Interviewer: The target is human ubiquitin carboxyl-terminal hydrolase 19 (USP19): LAFVKNDSYEKGPDSVVVHVYVKEICRDTSRVLFREQDFTLIFQTRDGNFLRLHPGCGPHTTFRWQVKLRNLIEPEQCTFCFTASRIDICLRKRQSQRWGGLE

The starting antibody Fv is: VH: QVQLVQSGAEVKKPGSSVKVSCKASGLYFENYAISWVRQAPGQGLEWMGRIMPIEGTANYAQKFQGRVTITADKSTSTAYMELSSLRSEDTAVYYCARTFEQDSSEYYFDIWGQGTTVTVSS VL: QSVLTQPPSASGTPGQRVTISCSGSSSNIGSNYVNWYQQLPGTAPKLLIYDNNERPRGVPDRFSGSKSGTSASLAISGLQSEDEADYYCAAWDDSLSGYVFGGGIKLTVL

Backbone model:
Amino acid sequence: LAFVKNDSYEKGPDSVVVHVYVKEICRDTSRVLFREQDFTLIFQTRDGNFLRLHPGCGPHTTFRWQVKLRNLIEPEQCTFCFTASRIDICLRKRQSQRWGGLE
Amino acid sequence: QVQLVQSGAEVKKPGSSVKVSCKASGLYFENYAISWVRQAPGQGLEWMGRIMPIEGTANYAQKFQGRVTITADKSTSTAYMELSSLRSEDTAVYYCARTFEQDSSEYYFDIWGQGTTVTVSS
Amino acid sequence: QSVLTQPPSASGTPGQRVTISCSGSSSNIGSNYVNWYQQLPGTAPKLLIYDNNERPRGVPDRFSGSKSGTSASLAISGLQSEDEADYYCAAWDDSLSGYVFGGGIKLTVL
Repeated sequence: LAFVKNDSYEKGPDSVVVHVYVKEICRDTSRVLFREQDFTLIFQTRDGNFLRLHPGCGPHTTFRWQVKLRNLIEPEQCTFCFTASRIDICLRKRQSQRWGGLE
Repeated sequence: QVQLVQSGAEVKKPGSSVKVSCKASGLYFENYAISWVRQAPGQGLEWMGRIMPIEGTANYAQKFQGRVTITADKSTSTAYMELSSLRSEDTAVYYCARTFEQDSSEYYFDIWGQGTTVTVSS
Repeated sequence: QSVLTQPPSASGTPGQRVTISCSGSSSNIGSNYVNWYQQLPGTAPKLLIYDNNERPRGVPDRFSGSKSGTSASLAISGLQSEDEADYYCAAWDDSLSGYVFGGGIKLTVL
């Protein structure tokens, strides 16, 4: 099982959407970094259910989730958004091809 | 597509201060750190410090602590580096650079400004 | 007085392979990724290699990086006249809490 609950899907020919199900993200200390074939989610959270799964961690702990992608993206066209209930990441594919999976 | 465009050359007297600007064009200014690196004539590269605009926090190389202030204005996507108490040894080209900073182990500059020449002379 | 040590110069002829060295310590190269920057005369530096051996888009595969212990190497195969530049290794240094560069090495293509 993955360290964070997540799912993903292809949105049209050019995009992959990734949802990460962690609540109460600390916006001021959390971010997503994009490279040509990976992204790294760096976050702090007050989500009690998430923190209970990680003994010794708390709201001040910095978590890191890096995903090596199946195909290339355009980092400068990728986006992310922290919502109340989850993190939404939109990856812009470099080539309009079906990936058939995230990794 | 992403560019860092710096302010123009400066000529300064010893004891004064200089403030160099670095405007990011393109997306996601807040998400990446901006570092400042200088290069004296005929010399190598020297990291001065960086700011993380989303946090508003800056860290400085020990050599420059107390003389350098690095700031960012998110509304204009511009970082600034101010160096005070200038000496002739501060004559250099000053670069800003977009910093991929995941943690201390993974830290590098993937986009550089064109450089700003600062000359300190009496 | 660079924290990372590089020879001051190197040379090669077109088509040959050149290896450029960089020596550090356990607080920098030994614990952290090494990056390489190329600086052509009169221009800003450019990222050439990151995370020891990764190439950014646009950097040809004749450039390669490696790391062993507290030392790192940049290899350039199929040397071209356009490769004449200064090359800097760099890494984060844990004990200085800062980013450190080598002194730079001037590569001449004869």

Every structure and outcome here comes from a computational prediction, and none is confirmed by experiment.

With each chain numbered sequentially, what does heavy L27A/light R57D do in the first round?

Designer: The calculation disfavors it. Light Arg57, in CDR-L2, forms salt bridges with target Glu36 and Glu74, while heavy Leu27, in CDR-H1, only grazes target Glu76. The mutant has no reliable placement. Aspartate beside two glutamates plausibly causes repulsion, though the mutations' effects cannot be separated.

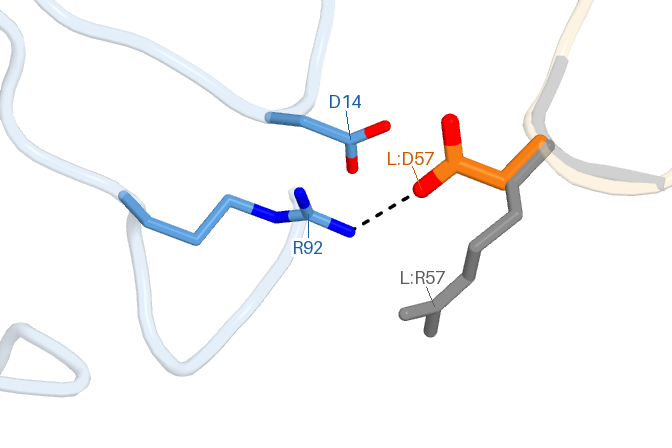
Light R57D is shown with target Asp14 and Arg92, with the old side chain gray, the new one orange and target residues blue. In every panel, a dashed line is a polar contact in that particular model; a bond that most other predictions lack is treated as absent in the text.

Interviewer: What about heavy M52S/light Y50W?

Designer: Predicted affinity falls relative to the start. Heavy Met52, in CDR-H2, rests against target Arg31, and light Tyr50, in the framework, against target Arg35. Serine may cover too little and tryptophan may crowd its neighbors, but the new arrangement is too uncertain to tell.

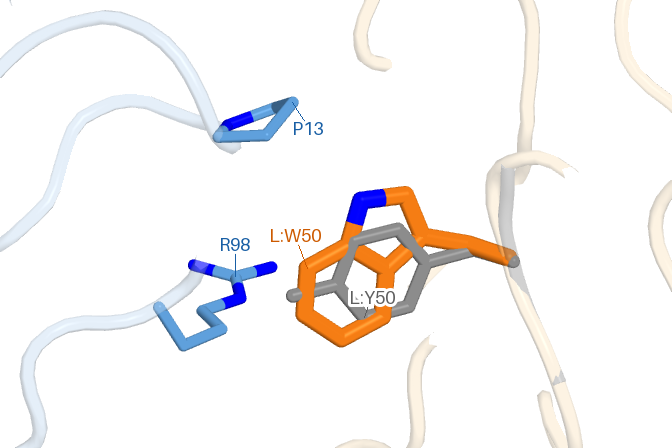
Light Y50W is shown with target Pro13 and Arg98.

Interviewer: And heavy N31W/M52Q?

Designer: It is a poorer predicted binder, so the starting design stays. Heavy Asn31, in CDR-H1, lies against target Phe80. The pair adds bulk there and puts a polar amide where methionine meets target Arg31. Either could explain why no clear binding mode emerges.

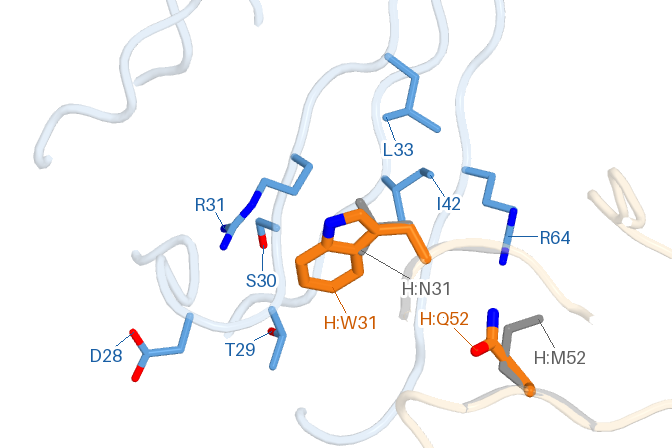
Heavy N31W/M52Q is shown with target Asp28 through Arg31, Leu33, Ile42 and Arg64.

Interviewer: How does heavy M52I/E55W fare?

Designer: It is predicted to improve binding, and both mutations carry forward. Heavy Ile52 keeps the contact with target Arg31. Where heavy Glu55 only skims the surface, Trp55 packs against target Thr29 and Arg31 and hydrogen-bonds to the Thr29 backbone. Heavy Gln102 also gains a hydrogen bond to target Gln66. The broad indole ring probably suits this junction of loop and strand, although isoleucine may share the credit.

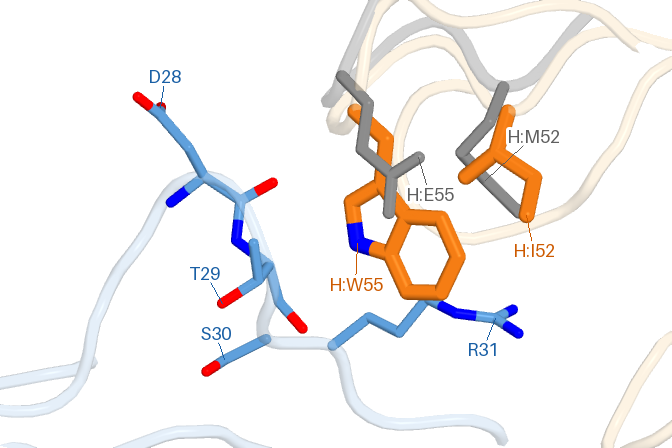
Heavy M52I/E55W is shown with target Asp28, Thr29, Ser30 and Arg31.

Interviewer: What happens with heavy I52F?

Designer: Predicted affinity falls sharply against the best design so far. Isoleucine sits against target Arg31, whereas the phenylalanine variant finds no dependable fit. Both are hydrophobic, so the rigid ring's size or shape is the likely problem.

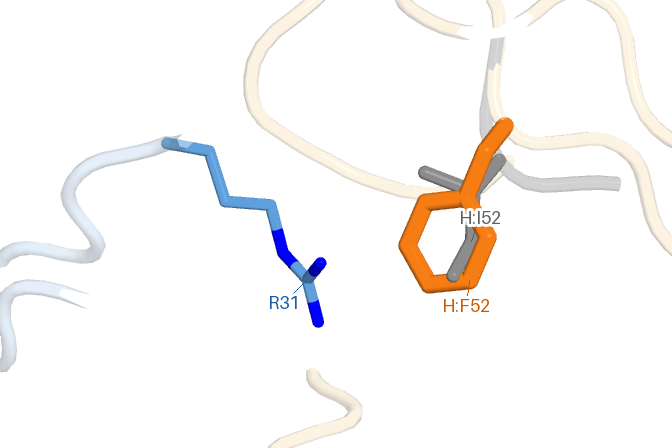
Heavy I52F is shown with target Arg31.

Interviewer: And heavy Y28S/I54Q?

Designer: That pair is strongly disfavored by the calculation. Heavy Tyr28, in CDR-H1, touches target Phe34, Glu76 and Cys78 through Phe80, hydrogen-bonding to the backbone of Cys78 and Thr79. Heavy Ile54, in CDR-H2, makes only glancing contact. The mutant's position is unresolved, and I suspect the lost aromatic surface, though this round does not isolate it.

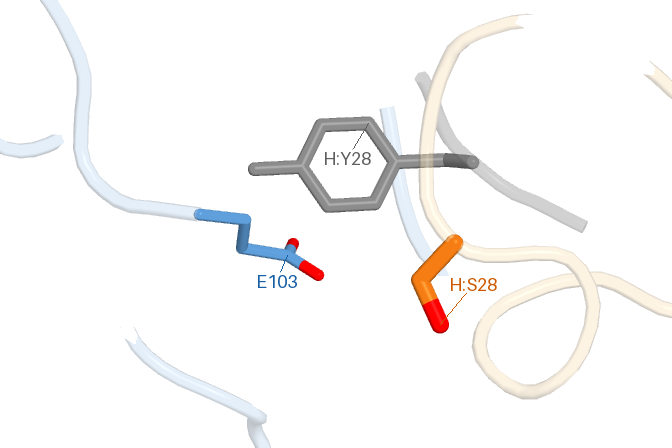
Heavy Y28S is shown with target Glu103.

Interviewer: What does heavy W55E/light Y50W give?

Designer: A much poorer predicted binder, with no trustworthy placement. It removes the indole lying on target Thr29 and Arg31 and enlarges light Tyr50, which now just brushes target Arg35. Both rounds containing light Y50W are disfavored, so the loss of heavy Trp55 may not be the whole cause.

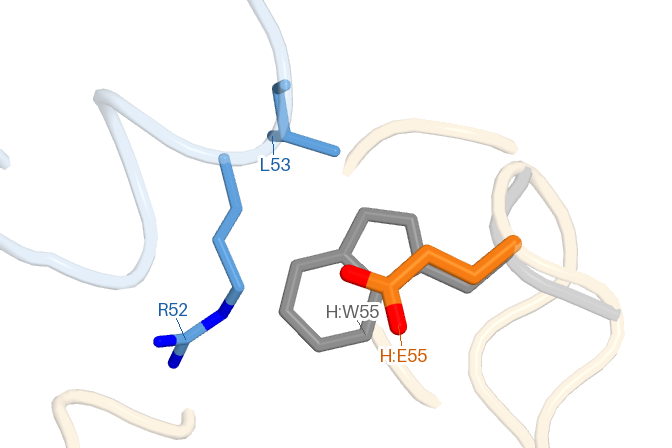
Heavy W55E is shown with target Arg52 and Leu53.

Interviewer: How about heavy A33N?

Designer: It is predicted to impair binding severely. This CDR-H1 alanine has no consistent contact with the target, and the mutant cannot be placed reliably, so the contacts do not explain the result.

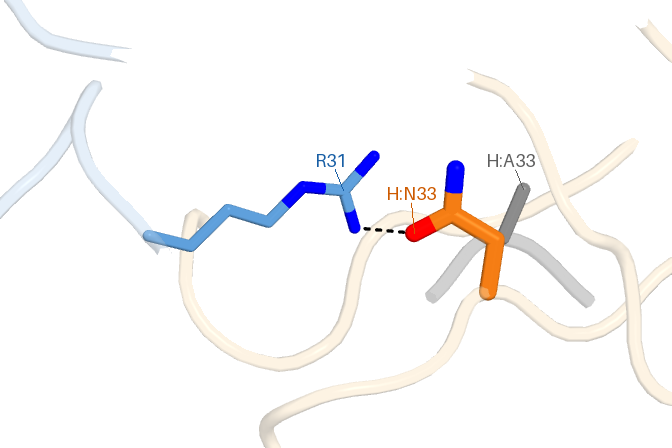
Heavy A33N is shown with target Arg31.

Interviewer: What comes of heavy F100Y/I111Y?

Designer: Predicted affinity rises, making this the best design so far. In CDR-H3, heavy Tyr100 lies against target Leu33 and Arg35, as phenylalanine does. Heavy Tyr111 grazes target Glu76, where isoleucine has no stable contact. Meanwhile, hydrogen bonds disappear between heavy Tyr28 and the target Thr79 backbone, and between heavy Gln102 and target Gln66. The contacts offer no clear explanation, and neither mutation can be credited alone.

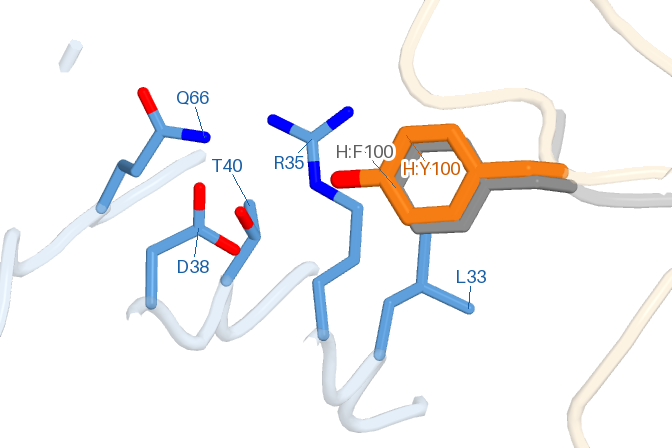
Heavy F100Y is shown with target Leu33, Arg35, Asp38, Thr40 and Gln66.

Interviewer: And heavy Y108W?

Designer: The calculation disfavors it heavily. Heavy Tyr108, in CDR-H3, hydrogen-bonds to target Arg35. Tryptophan is larger and lacks the hydroxyl that can accept such a bond, which may be why the variant has no settled orientation.

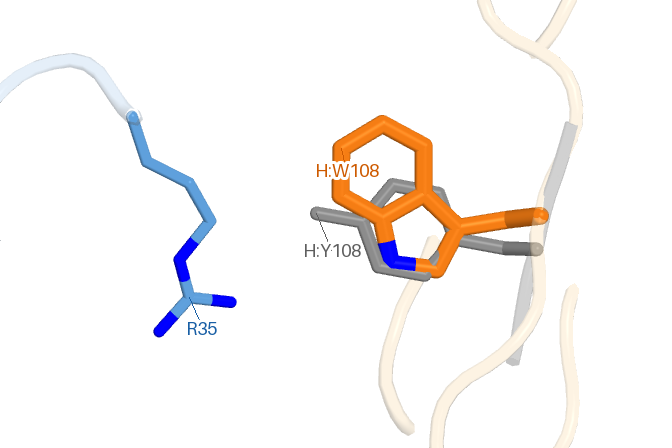
Heavy Y108W is shown with target Arg35.

Interviewer: What is the effect of heavy L27F?

Designer: It gives a better predicted binder and is kept. Phenylalanine packs against target Glu76, which leucine hardly reaches. Heavy Tyr28 gains contact with target Gln77, and heavy Ile54 with target Phe80. Heavy Asn31 trades its contacts with target Arg31 and Phe80 for a hydrogen bond to the Cys78 backbone. The larger ring seems to seat CDR-H1 better along this target loop.

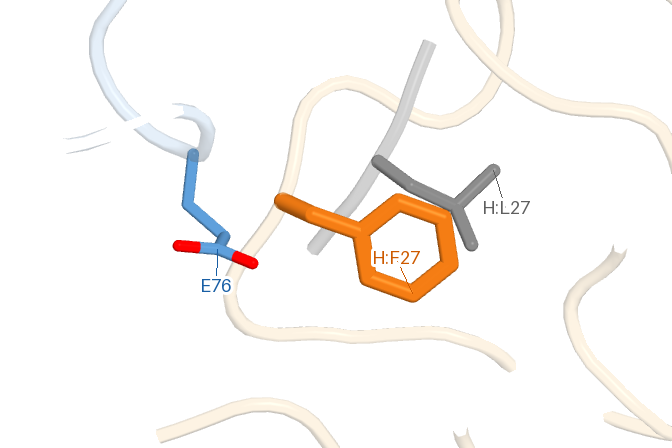
Heavy L27F is shown with target Glu76.

Interviewer: How does heavy Q102E compare?

Designer: It is probably a poorer predicted binder, so glutamine stays. Heavy Gln102, in CDR-H3, touches target Leu33, Thr40, Ile42 and Arg64, hydrogen-bonding to Thr40 and Arg64. Glutamate makes a salt bridge with target Arg64 and a hydrogen bond to Gln66, but loses the Thr40 hydrogen bond and the packing against Ile42 and Arg64. The salt bridge may not repay those losses and the cost of partly burying a charge.

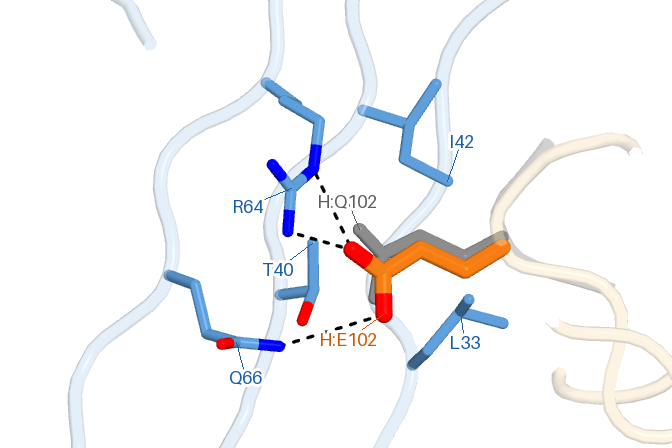
Heavy Q102E is shown with target Leu33, Thr40, Ile42, Arg64 and Gln66.

Interviewer: What about heavy R98N?

Designer: Predicted affinity falls steeply. Heavy Arg98, at the base of CDR-H3, forms a salt bridge with target Glu76. Short, neutral asparagine cannot replace it, and the mutant has no convincing placement, suggesting that this charge pair is an anchor.

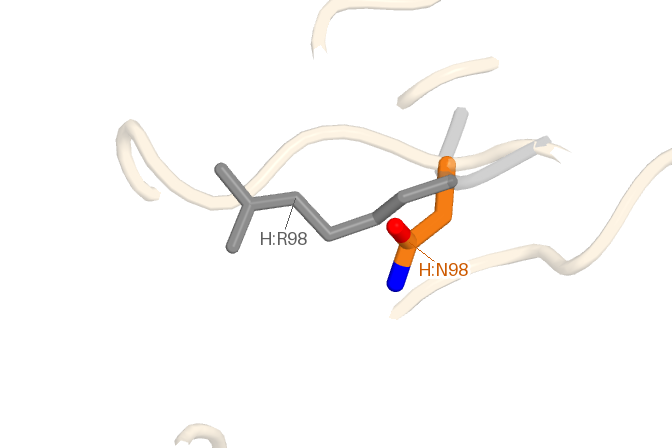
Heavy R98N is shown in close-up.

Interviewer: And heavy Y28F/Y100N?

Designer: Together they are predicted to impair binding greatly. Heavy Tyr28 lies along target Glu76 through Thr79, and heavy Tyr100 covers target Leu33 and Arg35. The mutant's contacts are uncertain. Losing a ring at position 100 seems more drastic than losing a hydroxyl at 28, but either may matter.

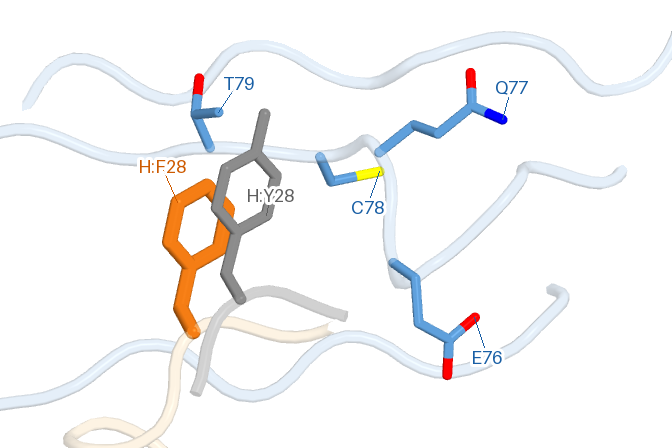
Heavy Y28F is shown with target Glu76, Gln77, Cys78 and Thr79.

Interviewer: Which design ranks highest overall?

Designer: The one carrying heavy L27F/M52I/E55W/F100Y/I111Y, a far better predicted binder than the start, with a confidently modelled interface: VH: QVQLVQSGAEVKKPGSSVKVSCKASGFYFENYAISWVRQAPGQGLEWMGRIIPIWGTANYAQKFQGRVTITADKSTSTAYMELSSLRSEDTAVYYCARTYEQDSSEYYFDYWGQGTTVTVSS VL: QSVLTQPPSASGTPGQRVTISCSGSSSNIGSNYVNWYQQLPGTAPKLLIYDNNERPRGVPDRFSGSKSGTSASLAISGLQSEDEADYYCAAWDDSLSGYVFGGGIKLTVL

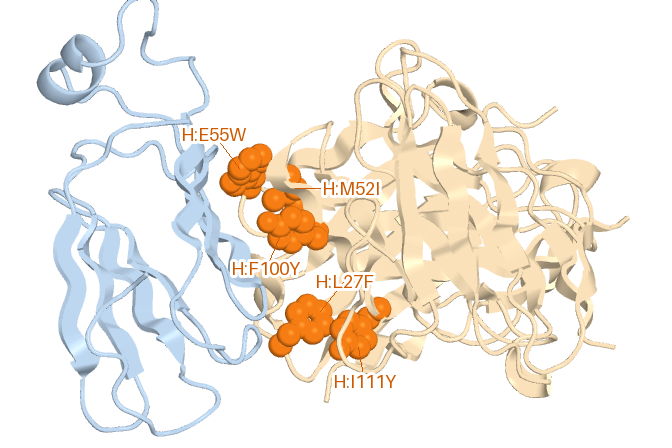
The final complex is shown with the target pale blue, the binder pale orange and side chains that differ from the start as orange spheres.

Interviewer: What does this target want from a binder?

Designer: The predictions favor aromatic packing supported by complementary charges. Around target Glu76 through Thr79, that means rings at heavy 27 and 28, with arginine at heavy 98. Over target Asp28 through Arg31, they favor heavy Ile52 together with Trp55. Target Leu33 and Arg35 take a ring at heavy 100, with heavy Glu106, heavy Tyr108 and light Asp51 as the arginine's polar partners. Neutral glutamine is probably preferable at heavy 102, and light Arg57 pairs with target Glu74.

The predictions argue against enlarging heavy 33 to asparagine, 52 to phenylalanine or 108 to tryptophan, and against replacing heavy Arg98 with asparagine. Removing the rings at heavy 28, 55 or 100, or introducing light Trp50 or Asp57, also looks unfavorable, though that evidence comes only from paired mutations.